The target is an HTH gntR-type domain-containing protein.

Target sequence: MEQATAEIQATKSLAHQIATALQQEIVQGTLSVEERLPSETEIAKRFGVSQPTVREALKILAAKKLVRSKRGPNGGVFVNAPSLTAASHMLQEMTTWFVGLGVFGLSEIVEARLLLGRTCVQLAAQRATEEDLRSIEATLDAFERVDISDEEFCRLDVAFHHAIAQATGNNELRFIMLVVNDSLIPATNMISFRFRERGRVVSLHSDILDALRARDAAAATAAFEELIAYQSSVYEKALSARQAEQPRKQALTQDGR

Starting binder sequence: MMSEEEERKFLFAAYSFASPAKDIKELEKLLEFLLKRWGVSDEDAKEYYEYIVEEYKDYKEKR

Predicted complex (target, then binder):
Amino acid sequence: MEQATAEIQATKSLAHQIATALQQEIVQGTLSVEERLPSETEIAKRFGVSQPTVREALKILAAKKLVRSKRGPNGGVFVNAPSLTAASHMLQEMTTWFVGLGVFGLSEIVEARLLLGRTCVQLAAQRATEEDLRSIEATLDAFERVDISDEEFCRLDVAFHHAIAQATGNNELRFIMLVVNDSLIPATNMISFRFRERGRVVSLHSDILDALRARDAAAATAAFEELIAYQSSVYEKALSARQAEQPRKQALTQDGR
Amino acid sequence: MMSEEEERKFLFAAYSFASPAKDIKELEKLLEFLLKRWGVSDEDAKEYYEYIVEEYKDYKEKR
Repeated sequence: MEQATAEIQATKSLAHQIATALQQEIVQGTLSVEERLPSETEIAKRFGVSQPTVREALKILAAKKLVRSKRGPNGGVFVNAPSLTAASHMLQEMTTWFVGLGVFGLSEIVEARLLLGRTCVQLAAQRATEEDLRSIEATLDAFERVDISDEEFCRLDVAFHHAIAQATGNNELRFIMLVVNDSLIPATNMISFRFRERGRVVSLHSDILDALRARDAAAATAAFEELIAYQSSVYEKALSARQAEQPRKQALTQDGR
Repeated sequence: MMSEEEERKFLFAAYSFASPAKDIKELEKLLEFLLKRWGVSDEDAKEYYEYIVEEYKDYKEKR
């Protein structure tokens, strides 16, 4: 039992070691973007392992979005182009697990959004192009629809803050804010959707856009802080609401039972 | 039953798993994990499960 388990784990560890080595070649540029990898047979020969072990390593790389498979006569396994969106999605999944494991709390998430987001609106007030401002406005126009689901409302909230991060003119900040916003806004939207007033949320987002159009960094910061303050007031109410809602749900349950 | 503070932390974790969940089956797996990790009794677990699943369904419905 113990020896058989150890051999299985060693095999998986071997596939991870091969995946790490190939990943390093991709990062160092030895394997270029869009380059076809050697065949499974060639890789197996190079590392002195079985083809199934190589196949497992390639699955690890594909799960990391470092390679992709292409079918047909010119097919094979190819090095992917880097994508900020794909990278942020992977980190979003990790952040969700960190919250579930208790590593990140709500107060830490709110603080991170406040500190990072106000810096972004300050820079956007100075740097946003007219194209950037139109992109921000487009997300806001969609917000005003009354027939959208709360999940769609959340998607627009994410899109609004993504557009602001792009308007900072700094790709490193944009990447960081993709991770923060894409992981944290959905959780807080789902916390608050029953208790928030959509009209108030839209108005607060509109105040941010108005300040950006005016190139007024101080007003943009104040408007962003007011949005976070409103959302924080709703989070407390929403997270206590199971007790407040239980009389209504208990009454419905008691009536049916 | 969890204390008020423990419940707030649990609900935050549950909502964090629920918001990106693609469907009810994925949500159910994640909630089962959370309920076990938090040591929630079987009786209380059913109540939390039903509460979060109902919230998830309402969140996804068009208005």

All structures and effects on binding here are computed rather than measured.

## Design 1

The F12R+S16F+P20R+K60Y variant, built from the starting design, is the stronger predicted binder. In binder helix 1, S16 touches only target V99, whereas F16 spreads across T96, V99, L184 and A187. Covering this largely nonpolar patch may outweigh the packing lost at binder position 12, where arginine keeps only target L106. Binder R20 adds a hydrogen bond to the target's D182 backbone, while Y60 in helix 3 rests on target E151 without lysine's salt bridge. No edit is isolated, and all four carry forward as the running best.

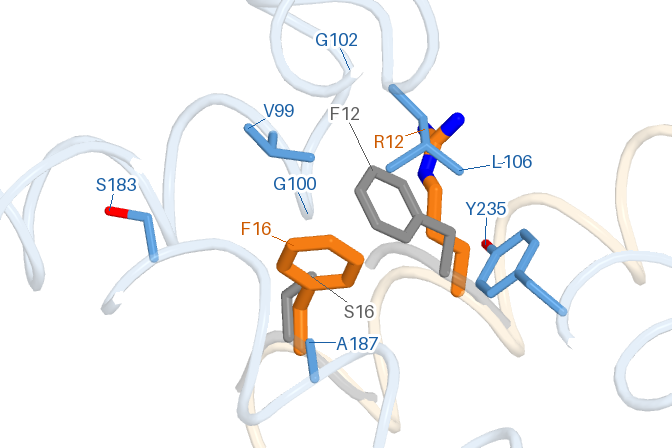
F12R+S16F near target V99, L106 and A187, with old side chains gray, new ones orange and target residues blue. Here and below, any dashes link polar atoms that lie close in one sampled model; the discussion ignores those that don't recur across predictions.

## Design 2

Under Y15F+Y59F, predicted binding is better. Each edit removes a hydroxyl and keeps the ring. In helix 1, binder F15 stays against target M190, I191 and R242 but gives up the hydrogen bond to R242. In helix 3, binder F59 retains its packing and its backbone hydrogen bonds to target D150 and E151, and also reaches C154. Less polar rings plausibly suit the surface around target M190. Both edits join the running best.

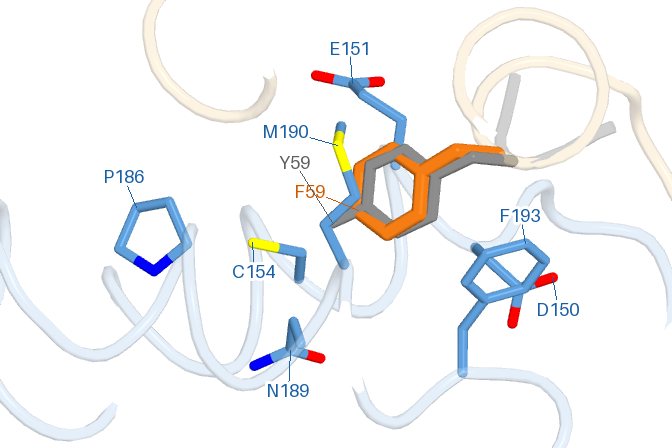
Y59F among target E151, C154, M190 and F193.

## Design 3

Think of F15W+D44Q+E47Y+F59Q as a large downgrade to predicted binding. The binder cannot be placed reliably, so its new contacts are unknown. Glutamine at binder position 59 removes a well-packed ring, tryptophan may crowd position 15, and D44Q in helix 3 removes the charge that pairs with target R248. Any of these could contribute, and the edits are dropped.

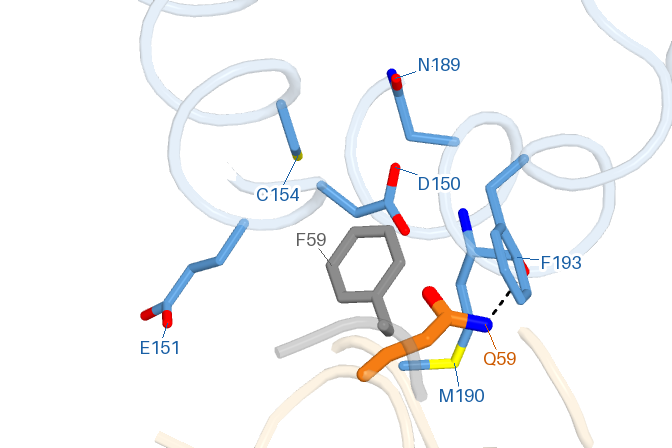
F59Q with target D150, E151, M190 and F193.

## Design 4

F16M+K29S+F33W+Y48L is expected to leave the binder holding the target less tightly. Binder M16 reaches target L106 and I109, and W33 in helix 2 adds target G100 and L101, so wider contact does not ensure improvement. In helix 3, Y48L trades packing on target Q246 for a graze of R242, while binder Y51 loses its hydrogen bond to that arginine. Loosening here may be the cost. Binder position 29 makes no lasting contact either way. The running best stands.

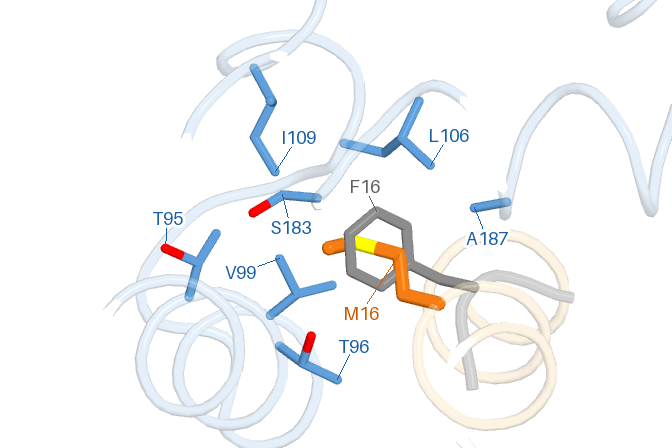
F16M near target T96, V99, L106 and I109.

## Design 5

When F17Y+W38Y+F59I+Y60L is modeled, the complex is greatly destabilized. Binder I59 keeps only target E151 and M190 and loses the backbone hydrogen bonds, while L60 lets go of target E151. The end of helix 3 seems to need a ring to seat it. Binder Y17 in helix 1 also loses target G100, which position 38 only brushes before and after. None of the edits is kept.

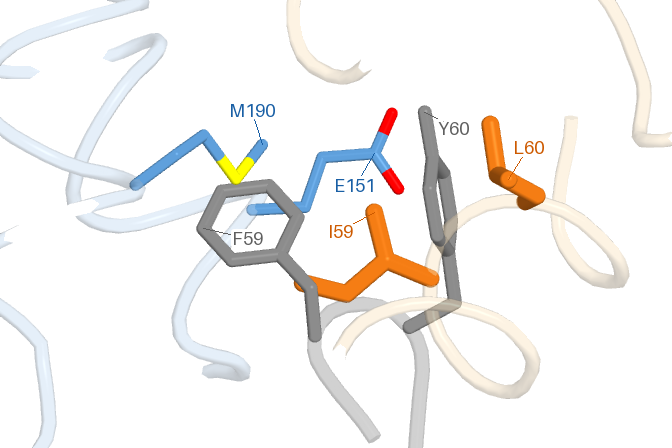
F59I+Y60L by target E151 and M190, with the old binder laid onto the new pose.

## Design 6

Introduce E7D+R20L+E55R+D58W and you get a steep decline in predicted binding. Binder E55 in helix 3 forms salt bridges with target R194 and R242. Arginine gives these up for a hydrogen bond to the target's I191 backbone, and its charge probably suits this basic patch poorly. Binder L20 also loses the hydrogen bond to target Q92. New contacts from binder D7 to target R242 and binder W58 to target R194 do not compensate, and the design is set aside.

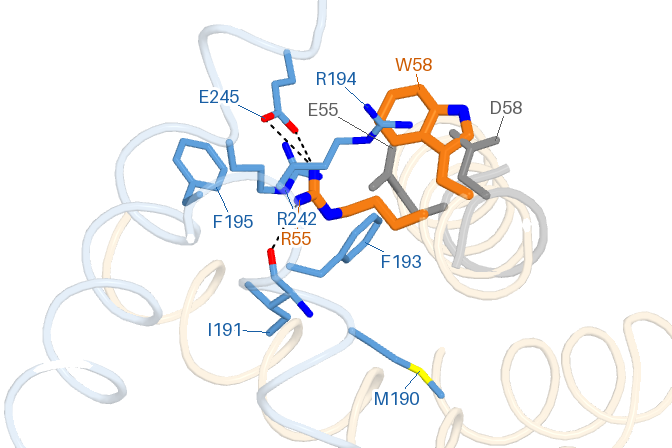
E55R+D58W facing target F193, R194 and R242.

## Design 7

The E4Q+E7T+R37D+Y51T variant is predicted to be a much weaker binder than the running best. Binder Y51 in helix 3 hydrogen-bonds to target R242 and E245 and lies against Q246, while threonine only grazes Q246. Binder D37 in helix 2 loses the hydrogen bond to the target's L101 backbone, and binder T7 loses that to target Q243. Binder Q4 keeps its backbone contact. The shorter side chains apparently lack the reach, and the edits are discarded.

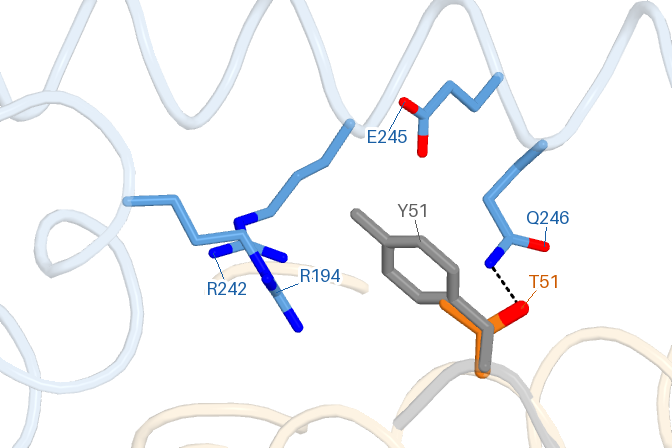
Y51T beside target R242, E245 and Q246.

## Design 8

Under E7Q+F15L+E55M+E61F, predicted binding is far worse. Binder M55 still lies against target R194 and R242 but cannot form salt bridges, again suggesting that charge matters. Binder L15 keeps the ring's partners, though perhaps less snugly, Q7 loses the hydrogen bond to target Q243, and the binder's loop residue F61 finds no steady partner. The running best is unchanged.

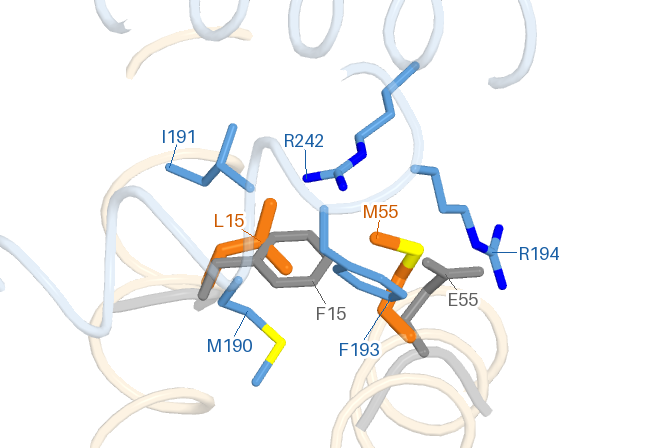
E55M+F15L near target M190, I191, R194 and R242.

## Design 9

Think of F33I+Y51H as a major downgrade to modeled binding. Binder F33 in helix 2 rests on target W97, a contact isoleucine loses. Binder H51 only skims target R242, E245 and Q246, without tyrosine's hydrogen bonds. Both sites may need a larger aromatic side chain, though their effects cannot be separated. Neither edit carries forward.

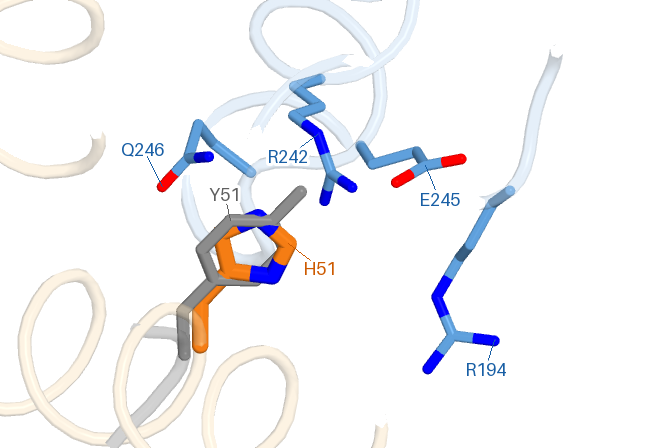
Y51H near target R242, E245 and Q246.

## Design 10

L11F+R37Q+F59R+R63P is expected to leave the binder gripping far less tightly. No dependable bound structure emerges, so only the old contacts offer clues. F59R puts a charge where a ring meets target C154, M190 and F193, and R63P removes the terminal side chain that pairs with target D150. The other edits alter residues touching target Q243 and L101. All are dropped.

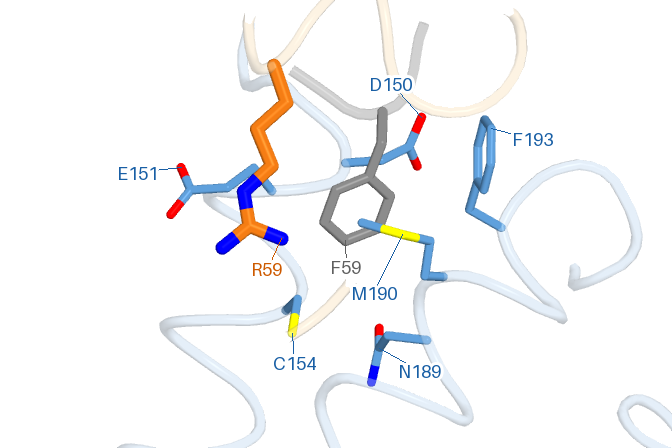
F59R by target C154, M190 and F193, with the variant laid onto the earlier design's pose.

## Design 11

When L11V+E43Q+Y48L+E55Q is modeled, the complex is strongly destabilized. Binder Q55 has nearly glutamate's shape and hydrogen-bonds to target R194 and the M190 backbone, but the salt bridges disappear. Polarity alone seems insufficient. However, binder V11 also shifts from target Q243 to L239, and binder L48 loses target Q246. Position 43 stays clear of the target. The running best remains.

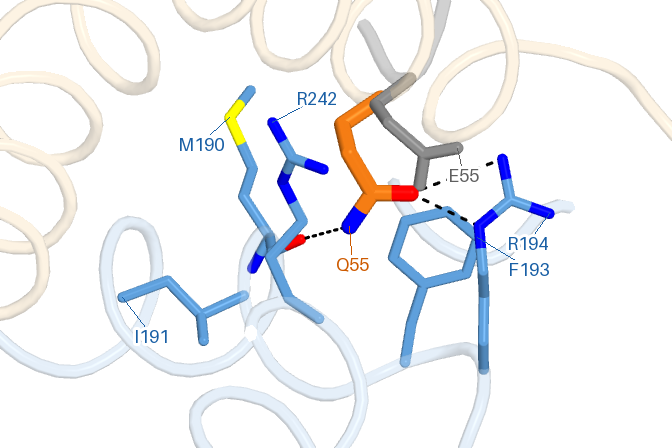
E55Q among target M190, R194 and R242.

## Design 12

Introduce E4P+F15Y and predicted binding declines. Binder P4, early in helix 1, keeps the backbone hydrogen bond to target Q243. Binder Y15 regains its hydrogen bond to target R242, but those from binder R8 to the target's E236 backbone and from binder R20 to target Q92 vanish. The result fits a preference for phenylalanine at 15, although proline may share the blame. Neither edit is kept.

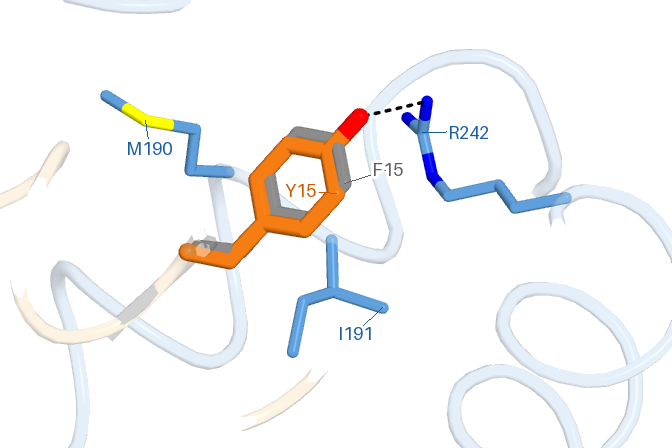
F15Y against target M190, I191 and R242.

## Design 13

Built from the running best, F15Y+F17Y is by far the weaker predicted binder. Both helix 1 rings keep their partners, with binder Y17 on target T96 and G100, and binder Y15 adds a hydrogen bond to target R242. Binder R8 loses its bond to the target's E236 backbone, but the contacts hardly explain so large a drop. Partly burying hydroxyls may be costly. The design is set aside.

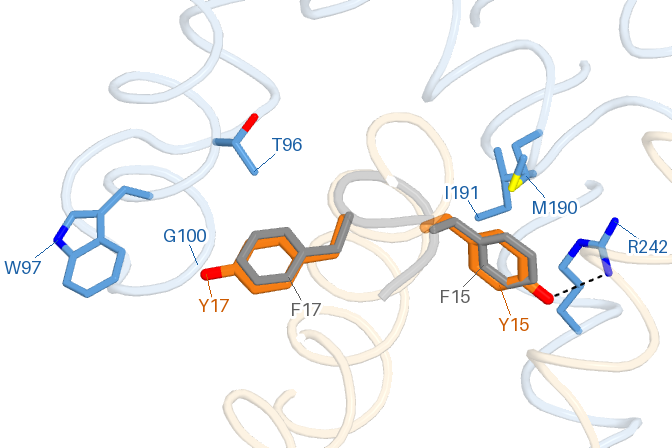
F15Y+F17Y near target T96, G100, M190 and R242.

## Design 14

Under R12F+R20K+Y51F+K62N, computed binding is worse. Binder F12 recovers broad packing around target V99, L106 and I109. Binder F51, however, loses tyrosine's hydrogen bonds and touches only target R242, suggesting that this hydroxyl is useful. Binder K20 exchanges target Q92 and T96 for the D182 backbone, and the binder's loop position 62 loses only faint contacts. No edit carries forward.

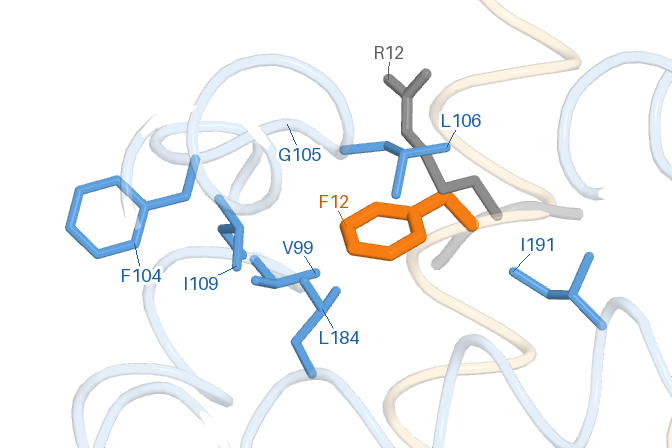
R12F among target V99, L106, I109 and L184.

## Design 15

Think of R12F+F17Y as a downgrade to predicted binding. Binder F12 again gains nonpolar contacts while leaving target Y235, and binder Y17 hydrogen-bonds to the target's T96 backbone. Elsewhere, binder F33, E55 and Y56 lose packing against target W97, R242 and M190, respectively. The local gains may come at the expense of the overall fit. The running best holds.

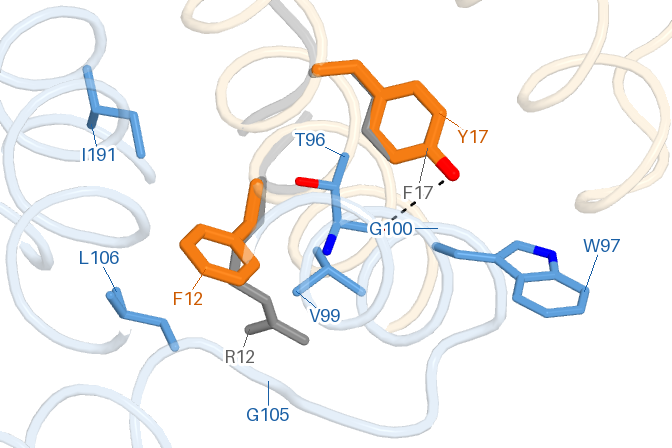
R12F+F17Y by target T96, V99, G100 and L106.

## Design 16

R20N+R37H is predicted to leave the binder attached less tightly. Binder N20 keeps a hydrogen bond to target Q92 but no longer packs against it. Binder H37 touches target L101 without bonding to its backbone. Farther away, binder F59 loses its backbone hydrogen bond to target E151. Arginine's reach may matter at either edited site, and both edits are dropped.

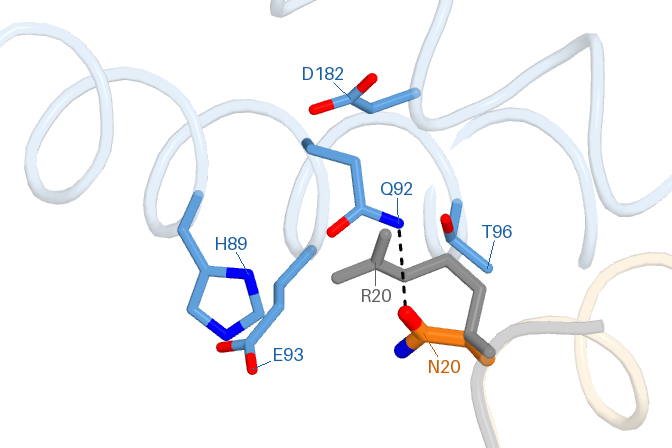
R20N near target Q92 and T96.

## What the predictions favor

The overall best is design 2, which carries F12R+Y15F+S16F+P20R+Y59F+K60Y and is predicted to bind far better than the start.

Final binder sequence: MMSEEEERKFLRAAFFFASRAKDIKELEKLLEFLLKRWGVSDEDAKEYYEYIVEEYKDFYEKR

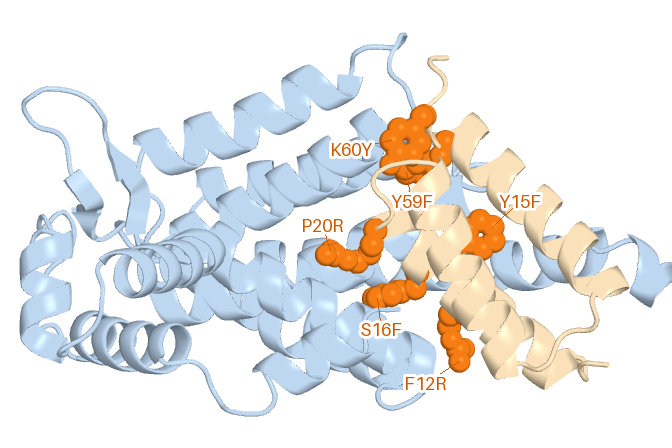
The whole final complex, with the target pale blue, the binder pale orange and side chains that differ from the start as orange spheres.

Because every design combines edits, preferences at single positions are inferences. On the target's largely nonpolar surfaces, the predictions favor phenylalanine: binder positions 15 and 59 around target M190, position 16 against target V99 and A187, position 17 against target T96 and G100, and position 33 on target W97.

At the polar sites, they favor matched charge and sufficient reach. This means glutamate at binder position 55 between target R194 and R242, tyrosine at 51 for target R242 and E245, tyrosine at 48 against target Q246, and arginines at 20 and 37 for target Q92 and the L101 backbone.

The predictions argue against removing the binder's ring at 59, neutralizing or reversing the charge at 55, shortening 37 or 51, and adding hydroxyls at 15 or 17, even when a new hydrogen bond forms.